An isoleucine in a helix near the C-terminus marked the site on the target, a cold-shock DNA-binding domain protein from Stanieria. The starting nanobody reached it with both framework and CDR residues, packing against it and hydrogen bonding to its backbone.

Target sequence: MNITPTINYLNLEQNQKVNSLIKEQLNQLESVCHAIQNCYIAIENAHEYQKSGTSYRVTLHLSVAPDQEFLVVRNPDYAQEYESWESIIEDVFTKATHQIIELT

Starting nanobody: QVQLVESGGGLVQAGGSLRLSCAASGSISGINVMGWYRQAPGKERELVAAILLAIGKTYYADSVKGRFTISRDNAKNTVYLQMNSLKPEDTAVYYCAAQNLNAWKKYWGQGTQVTVSS

This is the structural model for those sequences.
């Protein structure tokens, strides 16, 4: 049974391509883990000041039955000038899947 | 239930390569993840690489990313770990694992020793 992710944009406008990528990533994970109950993801422009090279914070929180919680946070890396939002989103889902595989 | 047979371990010099194989048999219908773990003496067993069998998506530990490749034979219940650019730190017993994530079940092989000399 497919769940609908809760997607929050903080200091950013909604993006349908981002929504679609998140749903695709979640569907891939659901194909092997049917016990996912909730998926929350926040995408935030976490800049405290105005220099170029805007960096994003992405937070992924998964609830998996019966009482497992997985939290992955990808903070801005100010030493790295550019990373696409696709790469960051894929990375947080990859890390979460890795944690689920390790725990079992 | 599920039997896993590893092969391909051995002694190799730093910078060298090895290819591990793991064949799964038995009651495998619910198995949806296969992977490789390793355990060095005095350390905890750690996940090295995994593959989601239905879609072929792969996952790697940071310490091996870019050097190791997990793959599978679609016609057989066999996964491989190609290990390149081996380092002494890769020395460990490597265990194949098969998982049914929906049942929270994990099955282990008996392990194969990989020793990387300098």
């Amino acid at each position: 049974m497919n769940i609908t992710p809760t997607i929050n944009y903080l200091n950013l406008e909604q993006n349908q391509k981002v929504n679609s990528l998140i749903k695709e990533q979640l569907n891939q994970l659901e194909s092997v883990c049917h016990a996912i109950q909730n998926c929350y993801i926040a995408i935030e422009n976490a800049h405290e000041y105005q220099k170029s090279g805007t960096s994003y914070r992405v937070t992924l929180h998964l609830s998996v039955a019966p009482d497992q919680e997985f939290l992955v946070v990808r903070n801005p890396d100010y030493a790295q000038e550019y990373e696409s939002w696709e790469s960051i989103i894929e990375d947080v889902f990859t890390k979460a899947t890795h944690q689920i595989i390790e725990l079992t | 239930q599920v039997q896993l047979v590893e092969s391909g371990g051995g002694l190799v010099q730093a910078g060298g390569s090895l290819r591990l194989s793991c064949a799964a048999s038995g009651s495998i219908s619910g198995i949806n993840v296969m992977g490789w773990y390793r355990q060095a003496p005095g350390k905890e067993r750690e996940l090295v690489a995994a593959i989601l069998l239905a879609i072929g998506k792969t996952y790697y530990a940071d310490s091996v990313k870019g050097r190791f490749t997990i793959s599978r034979d679609n016609a057989k219940n066999t996964v491989y770990l190609q290990m390149n650019s081996l380092k002494p730190e890769d020395t460990a017993v490597y265990y194949c694992a098969a998982q049914n994530l929906n049942a929270w079940k994990k099955y282990w092989g008996q392990g194969t020793q990989v020793t990387v000399s300098s």

Residues are numbered sequentially along each chain, not by an antibody scheme. All structures were computed, and every outcome came from comparing predicted interfaces rather than from measurement.

## Variant 1: Asn32→Thr

Asn32→Thr in CDR1 left the modelled interaction essentially unchanged, and the parent sequence was kept. Threonine, also small and polar, reproduced both the packing against target Val32 and the hydrogen bond to its backbone.

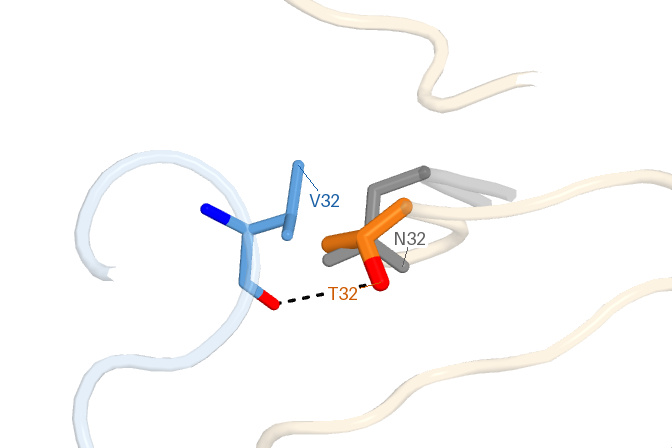
Asn32→Thr beside target Val32, with the old side chain gray, the new one orange and the target blue. The close-ups each come from a single predicted structure, whose polar contacts are dashed; the text goes by what most predictions agree on, which may be fewer bonds.

## Variant 2: Leu52→Tyr

Leu52→Tyr in CDR2 was predicted to destabilize the complex greatly. Leucine had made a hydrophobic contact with target Val32, whereas the variant could not be placed reliably. The larger ring may not have fitted there.

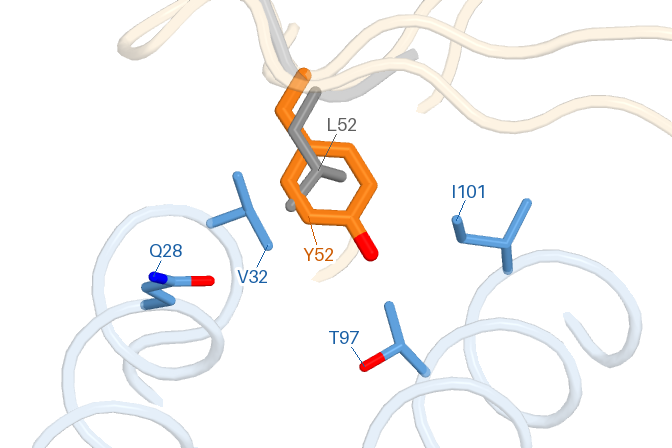
Leu52→Tyr with target Gln28, Val32, Thr97 and Ile101.

## Variant 3: Asn102→Leu

Asn102→Leu in CDR3 came out behind in the prediction. Asparagine had rested against His34 in a target loop and hydrogen bonded to its backbone, a bond that a leucine side chain cannot make. The variant's own binding geometry was uncertain.

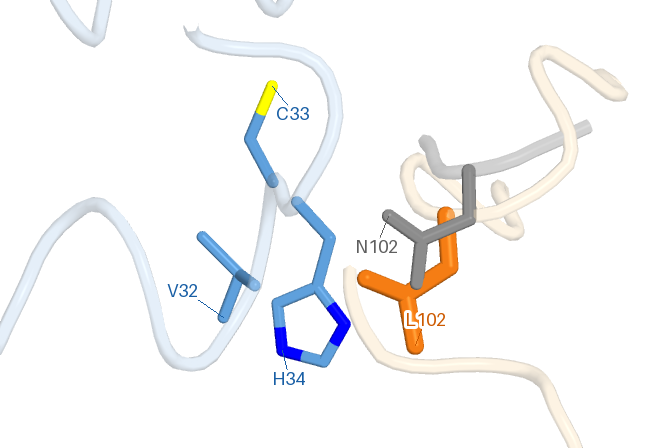
Asn102→Leu near target Val32, Cys33 and His34.

## Variant 4: Lys106→Asp

With Lys106→Asp in CDR3, the modelled interaction became much weaker, and no dependable arrangement emerged. Lysine had hydrogen bonded to the backbone of target Ile101, Glu102 and Thr104. Carbonyl oxygens exposed at the end of a helix suit a positive donor and would probably repel aspartate.

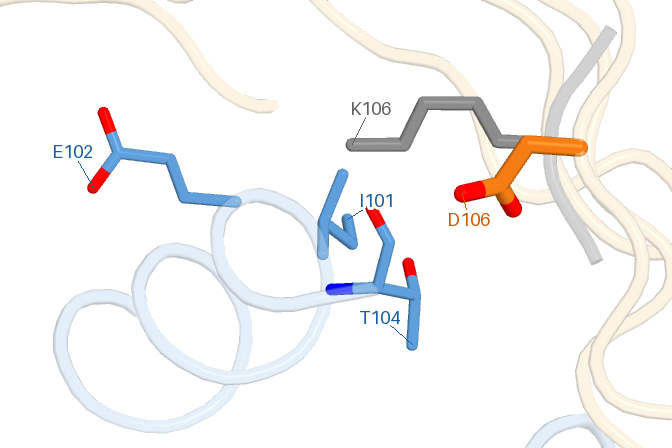
Lys106→Asp laid onto the parent's pose, with target Ile101, Glu102 and Thr104.

## Variant 5: Tyr59→Ile

Tyr59→Ile in CDR2 was predicted to stabilize the complex and entered the parent sequence. Isoleucine kept tyrosine's contacts with target Thr94 and Thr97 and added His98, while binder Leu52 also reached Thr97. A compact aliphatic group may have fitted this helix face better, outweighing the hydrogen bonds lost to target Gln28 and Glu102.

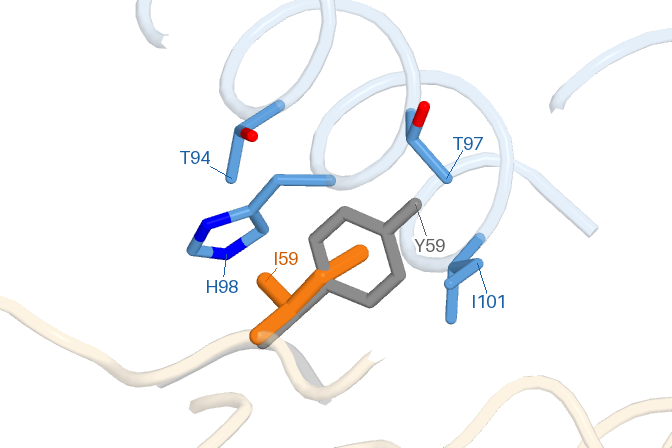
Tyr59→Ile with target Thr94, Thr97, His98 and Ile101.

## Variant 6: Asn102→Leu

On the new parent sequence, Asn102→Leu was again inferior by the score. This time leucine lay against target Cys33 and His34, but the hydrogen bond to the His34 backbone was gone. Nonpolar contact apparently did not compensate for it.

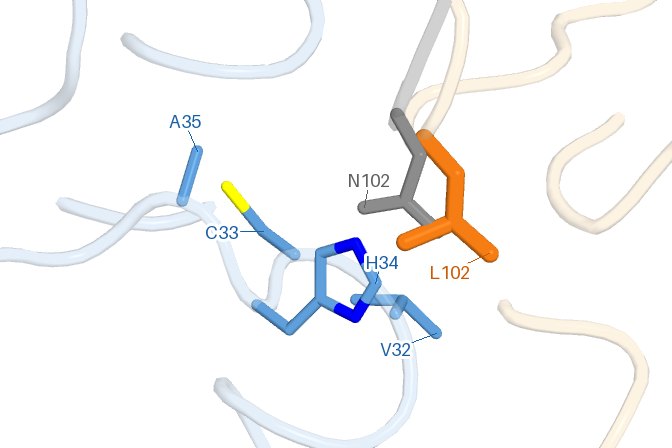
Asn102→Leu beside target Val32, Cys33, His34 and Ala35.

## Variant 7: Gln99→Leu/Leu101→Val

The CDR3 pair Gln99→Leu/Leu101→Val came out ahead in the prediction, and both replacements were carried forward. Glutamine had hydrogen bonded to target Thr104 and the Ile101 backbone; leucine packed against those residues instead. Binder Leu101 had touched target Val32, Ile101 and Thr104, while the shorter valine met Val32 and Cys33. The pair may have shared this largely hydrophobic surface more efficiently, although this variant did not separate their contributions.

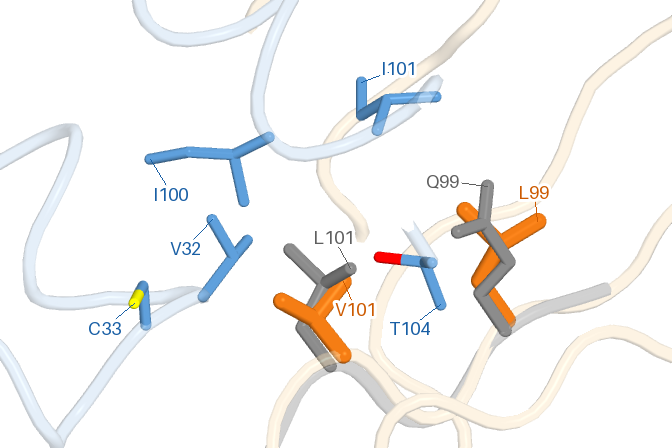
Gln99→Leu/Leu101→Val with target Val32, Cys33, Ile100, Ile101 and Thr104.

## Variant 8: Ile55→Val

Ile55→Val in CDR2 strengthened the modelled interaction and joined the parent sequence. Valine preserved the contact with target Gln28, which binder Lys57 now also leaned on, and binder Asn102 gained a hydrogen bond to the target Val32 backbone. Removing a methyl group may have let the loops settle more closely.

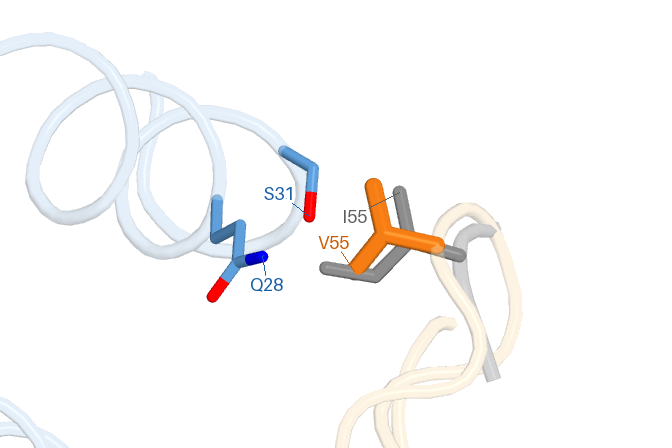
Ile55→Val near target Gln28 and Ser31.

## Variant 9: Leu99→Glu

The Leu99→Glu variant was expected to be a much weaker binder. Glutamate only grazed target Ile101 and Thr104, where leucine had packed, and new framework contacts with target Glu102 did not offset this. Placing a charge beside a hydrophobic residue probably added a desolvation cost.

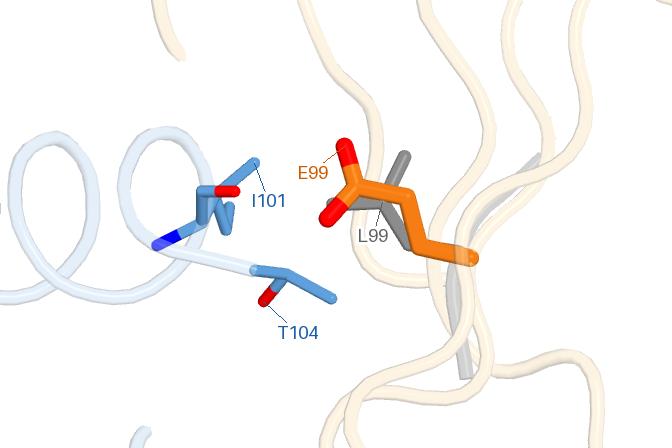
Leu99→Glu with target Ile101 and Thr104.

## Variant 10: Ile59→Leu

Ile59→Leu finished about level in the prediction, so isoleucine stayed. Both isomers contacted target Thr94 and Thr97, suggesting that aliphatic character and size mattered more here than the position of the branch.

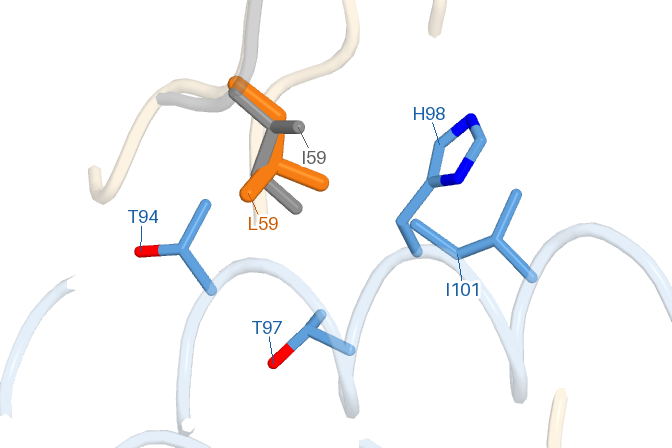
Ile59→Leu beside target Thr94, Thr97, His98 and Ile101.

## Variant 11: Asn32→Thr/Ile59→Tyr

Asn32→Thr/Ile59→Tyr was inferior to the parent sequence by the score. Threonine again preserved the interactions with target Val32. Tyrosine covered target Thr94, Thr97 and His98, but binder Leu47 and Leu52 lost touch with His98 and Thr97, respectively. The earlier single replacements pointed to tyrosine as the likelier cause.

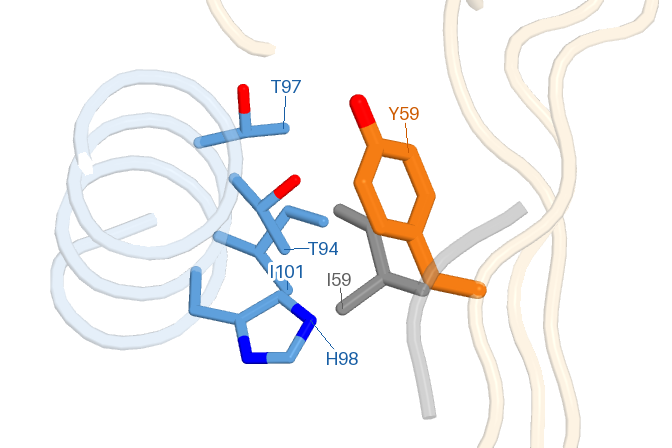
Ile59→Tyr with target Thr94, Thr97, His98 and Ile101.

## Variant 12: Lys106→Ile

Lys106→Ile was predicted to destabilize the complex. Isoleucine made no consistent contact, forfeiting lysine's hydrogen bonds to the backbone of target Ile101 and Thr104, and binder Leu99 parted from Ile101. Together with the aspartate result, this suggested a preference for a long, positively charged donor.

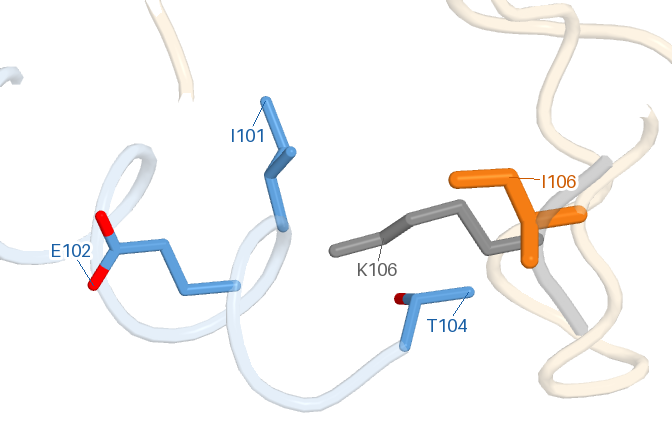
Lys106→Ile near target Ile101, Glu102 and Thr104.

## Variant 13: Ala50→Val/Ile59→Arg

Ala50→Val/Ile59→Arg in CDR2 fell far behind in the prediction. Valine packed against target Ile101, which alanine had scarcely reached. Arginine hydrogen bonded to target Gln25, Thr94 and Thr97 and formed a salt bridge with Glu90. These gains did not explain the outcome. Possible costs included binder Asp62 approaching the like-charged target Asp91 and binder Lys57 losing its bond to Gln25, but neither replacement could be singled out.

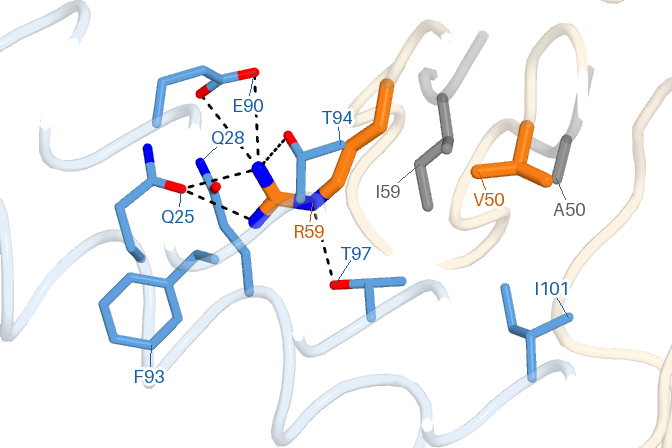
Ala50→Val/Ile59→Arg with target residues including Gln25, Glu90, Thr94, Thr97 and Ile101.

## Variant 14: Val55→Thr

After Val55→Thr, the modelled interaction got weaker. Valine had packed against target Gln28, whereas threonine merely brushed Gln28 and Ser31. Binder Lys57 also left Gln28 and moved its hydrogen bond from target Gln25 to Thr94. Because valine and threonine have similar shapes, the added polarity was the probable cause.

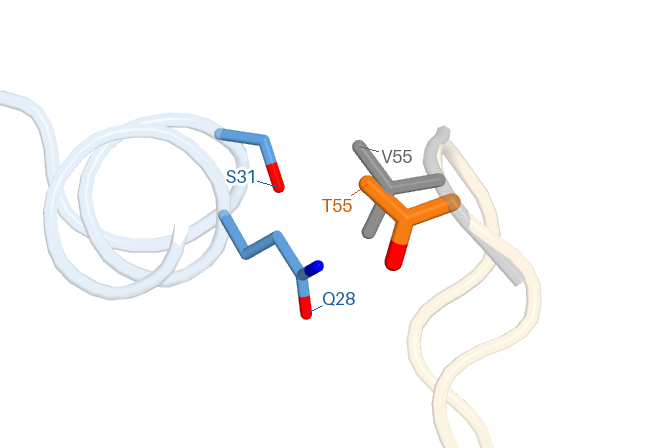
Val55→Thr beside target Gln28 and Ser31.

## Variant 15: Val55→Ile/Val101→Leu

Val55→Ile/Val101→Leu, which restored two starting residues, was expected to give a far weaker binder. Isoleucine still met target Gln28, and leucine kept target Val32 while exchanging Cys33 for Ile100, Ile101 and Thr104. The contacts gained by binder Lys57 and Asn102 in variant 8 disappeared. The decline exceeded the gain from Ile55→Val alone, suggesting that binder Leu101 also contributed, perhaps by crowding its neighbor Leu99.

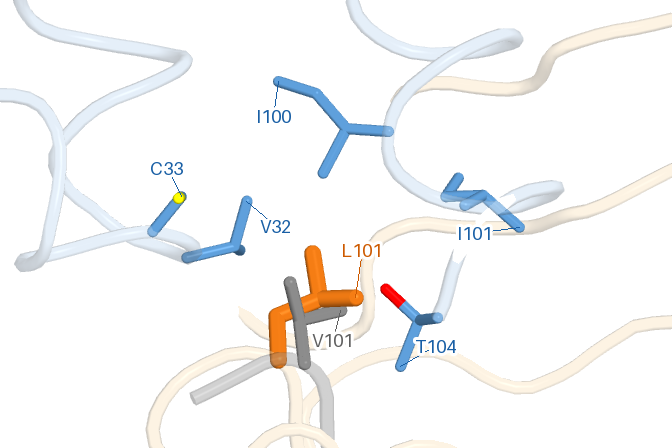
Val101→Leu with target Val32, Cys33, Ile100, Ile101 and Thr104.

## Variant 16: Asn32→Tyr/Asn102→Leu

Asn32→Tyr/Asn102→Leu was greatly inferior by the score, and its placement on the target was unresolved. Both asparagines had hydrogen bonded to the target Val32 backbone, and Asn102 also to His34. Added bulk and lost polar contacts were plausible causes, although tyrosine was never tested alone at this position.

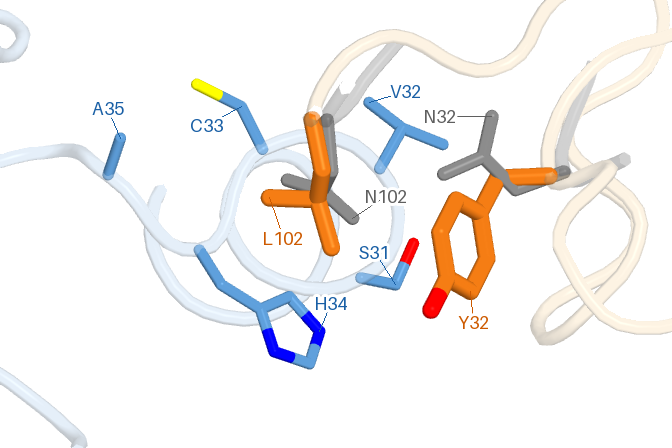
Asn32→Tyr/Asn102→Leu beside the target segment from Ser31 to Ala35.

## The resulting design and the site's preferences

The best design was variant 8, carrying Ile55→Val/Tyr59→Ile/Gln99→Leu/Leu101→Val. It came out far ahead of the starting nanobody in the prediction, with a confidently modelled interface.

Final nanobody: QVQLVESGGGLVQAGGSLRLSCAASGSISGINVMGWYRQAPGKERELVAAILLAVGKTIYADSVKGRFTISRDNAKNTVYLQMNSLKPEDTAVYYCAALNVNAWKKYWGQGTQVTVSS

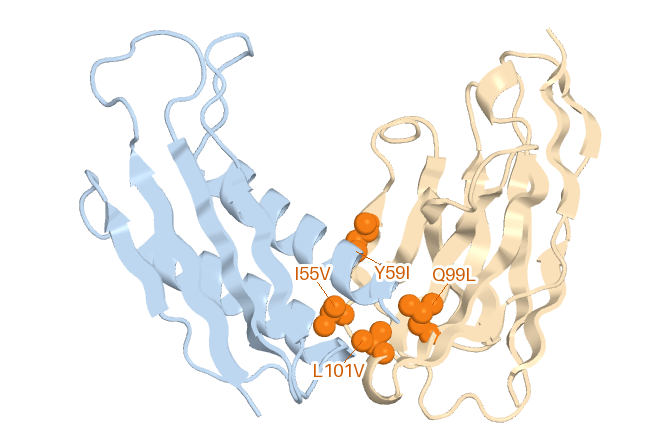
The final complex, with the target pale blue, the binder pale orange and side chains that differ from the start as orange spheres.

The predictions favored modestly sized aliphatic side chains against the target's helices. Binder Leu99 covered target Ile101 and Thr104, binder Val101 met target Val32 and Cys33, and binder Leu52 bridged target Val32 and Thr97. Valine suited position 55, against target Gln28, and either isoleucine or leucine suited position 59, against target Thr94 and Thr97. Binder Val33, Leu47, Lys57 and Trp104 also formed part of the interface but were never varied.

Where the target offered backbone groups, the predictions favored hydrogen bonding partners on the binder: Asn102 at the His34 loop, Lys106 at the helix end, and asparagine or threonine at position 32. They disfavored aromatic bulk at binder positions 52 and 59, acidic residues at 99 and 106, a hydroxyl at 55, and hydrophobic replacements for Asn102 or Lys106.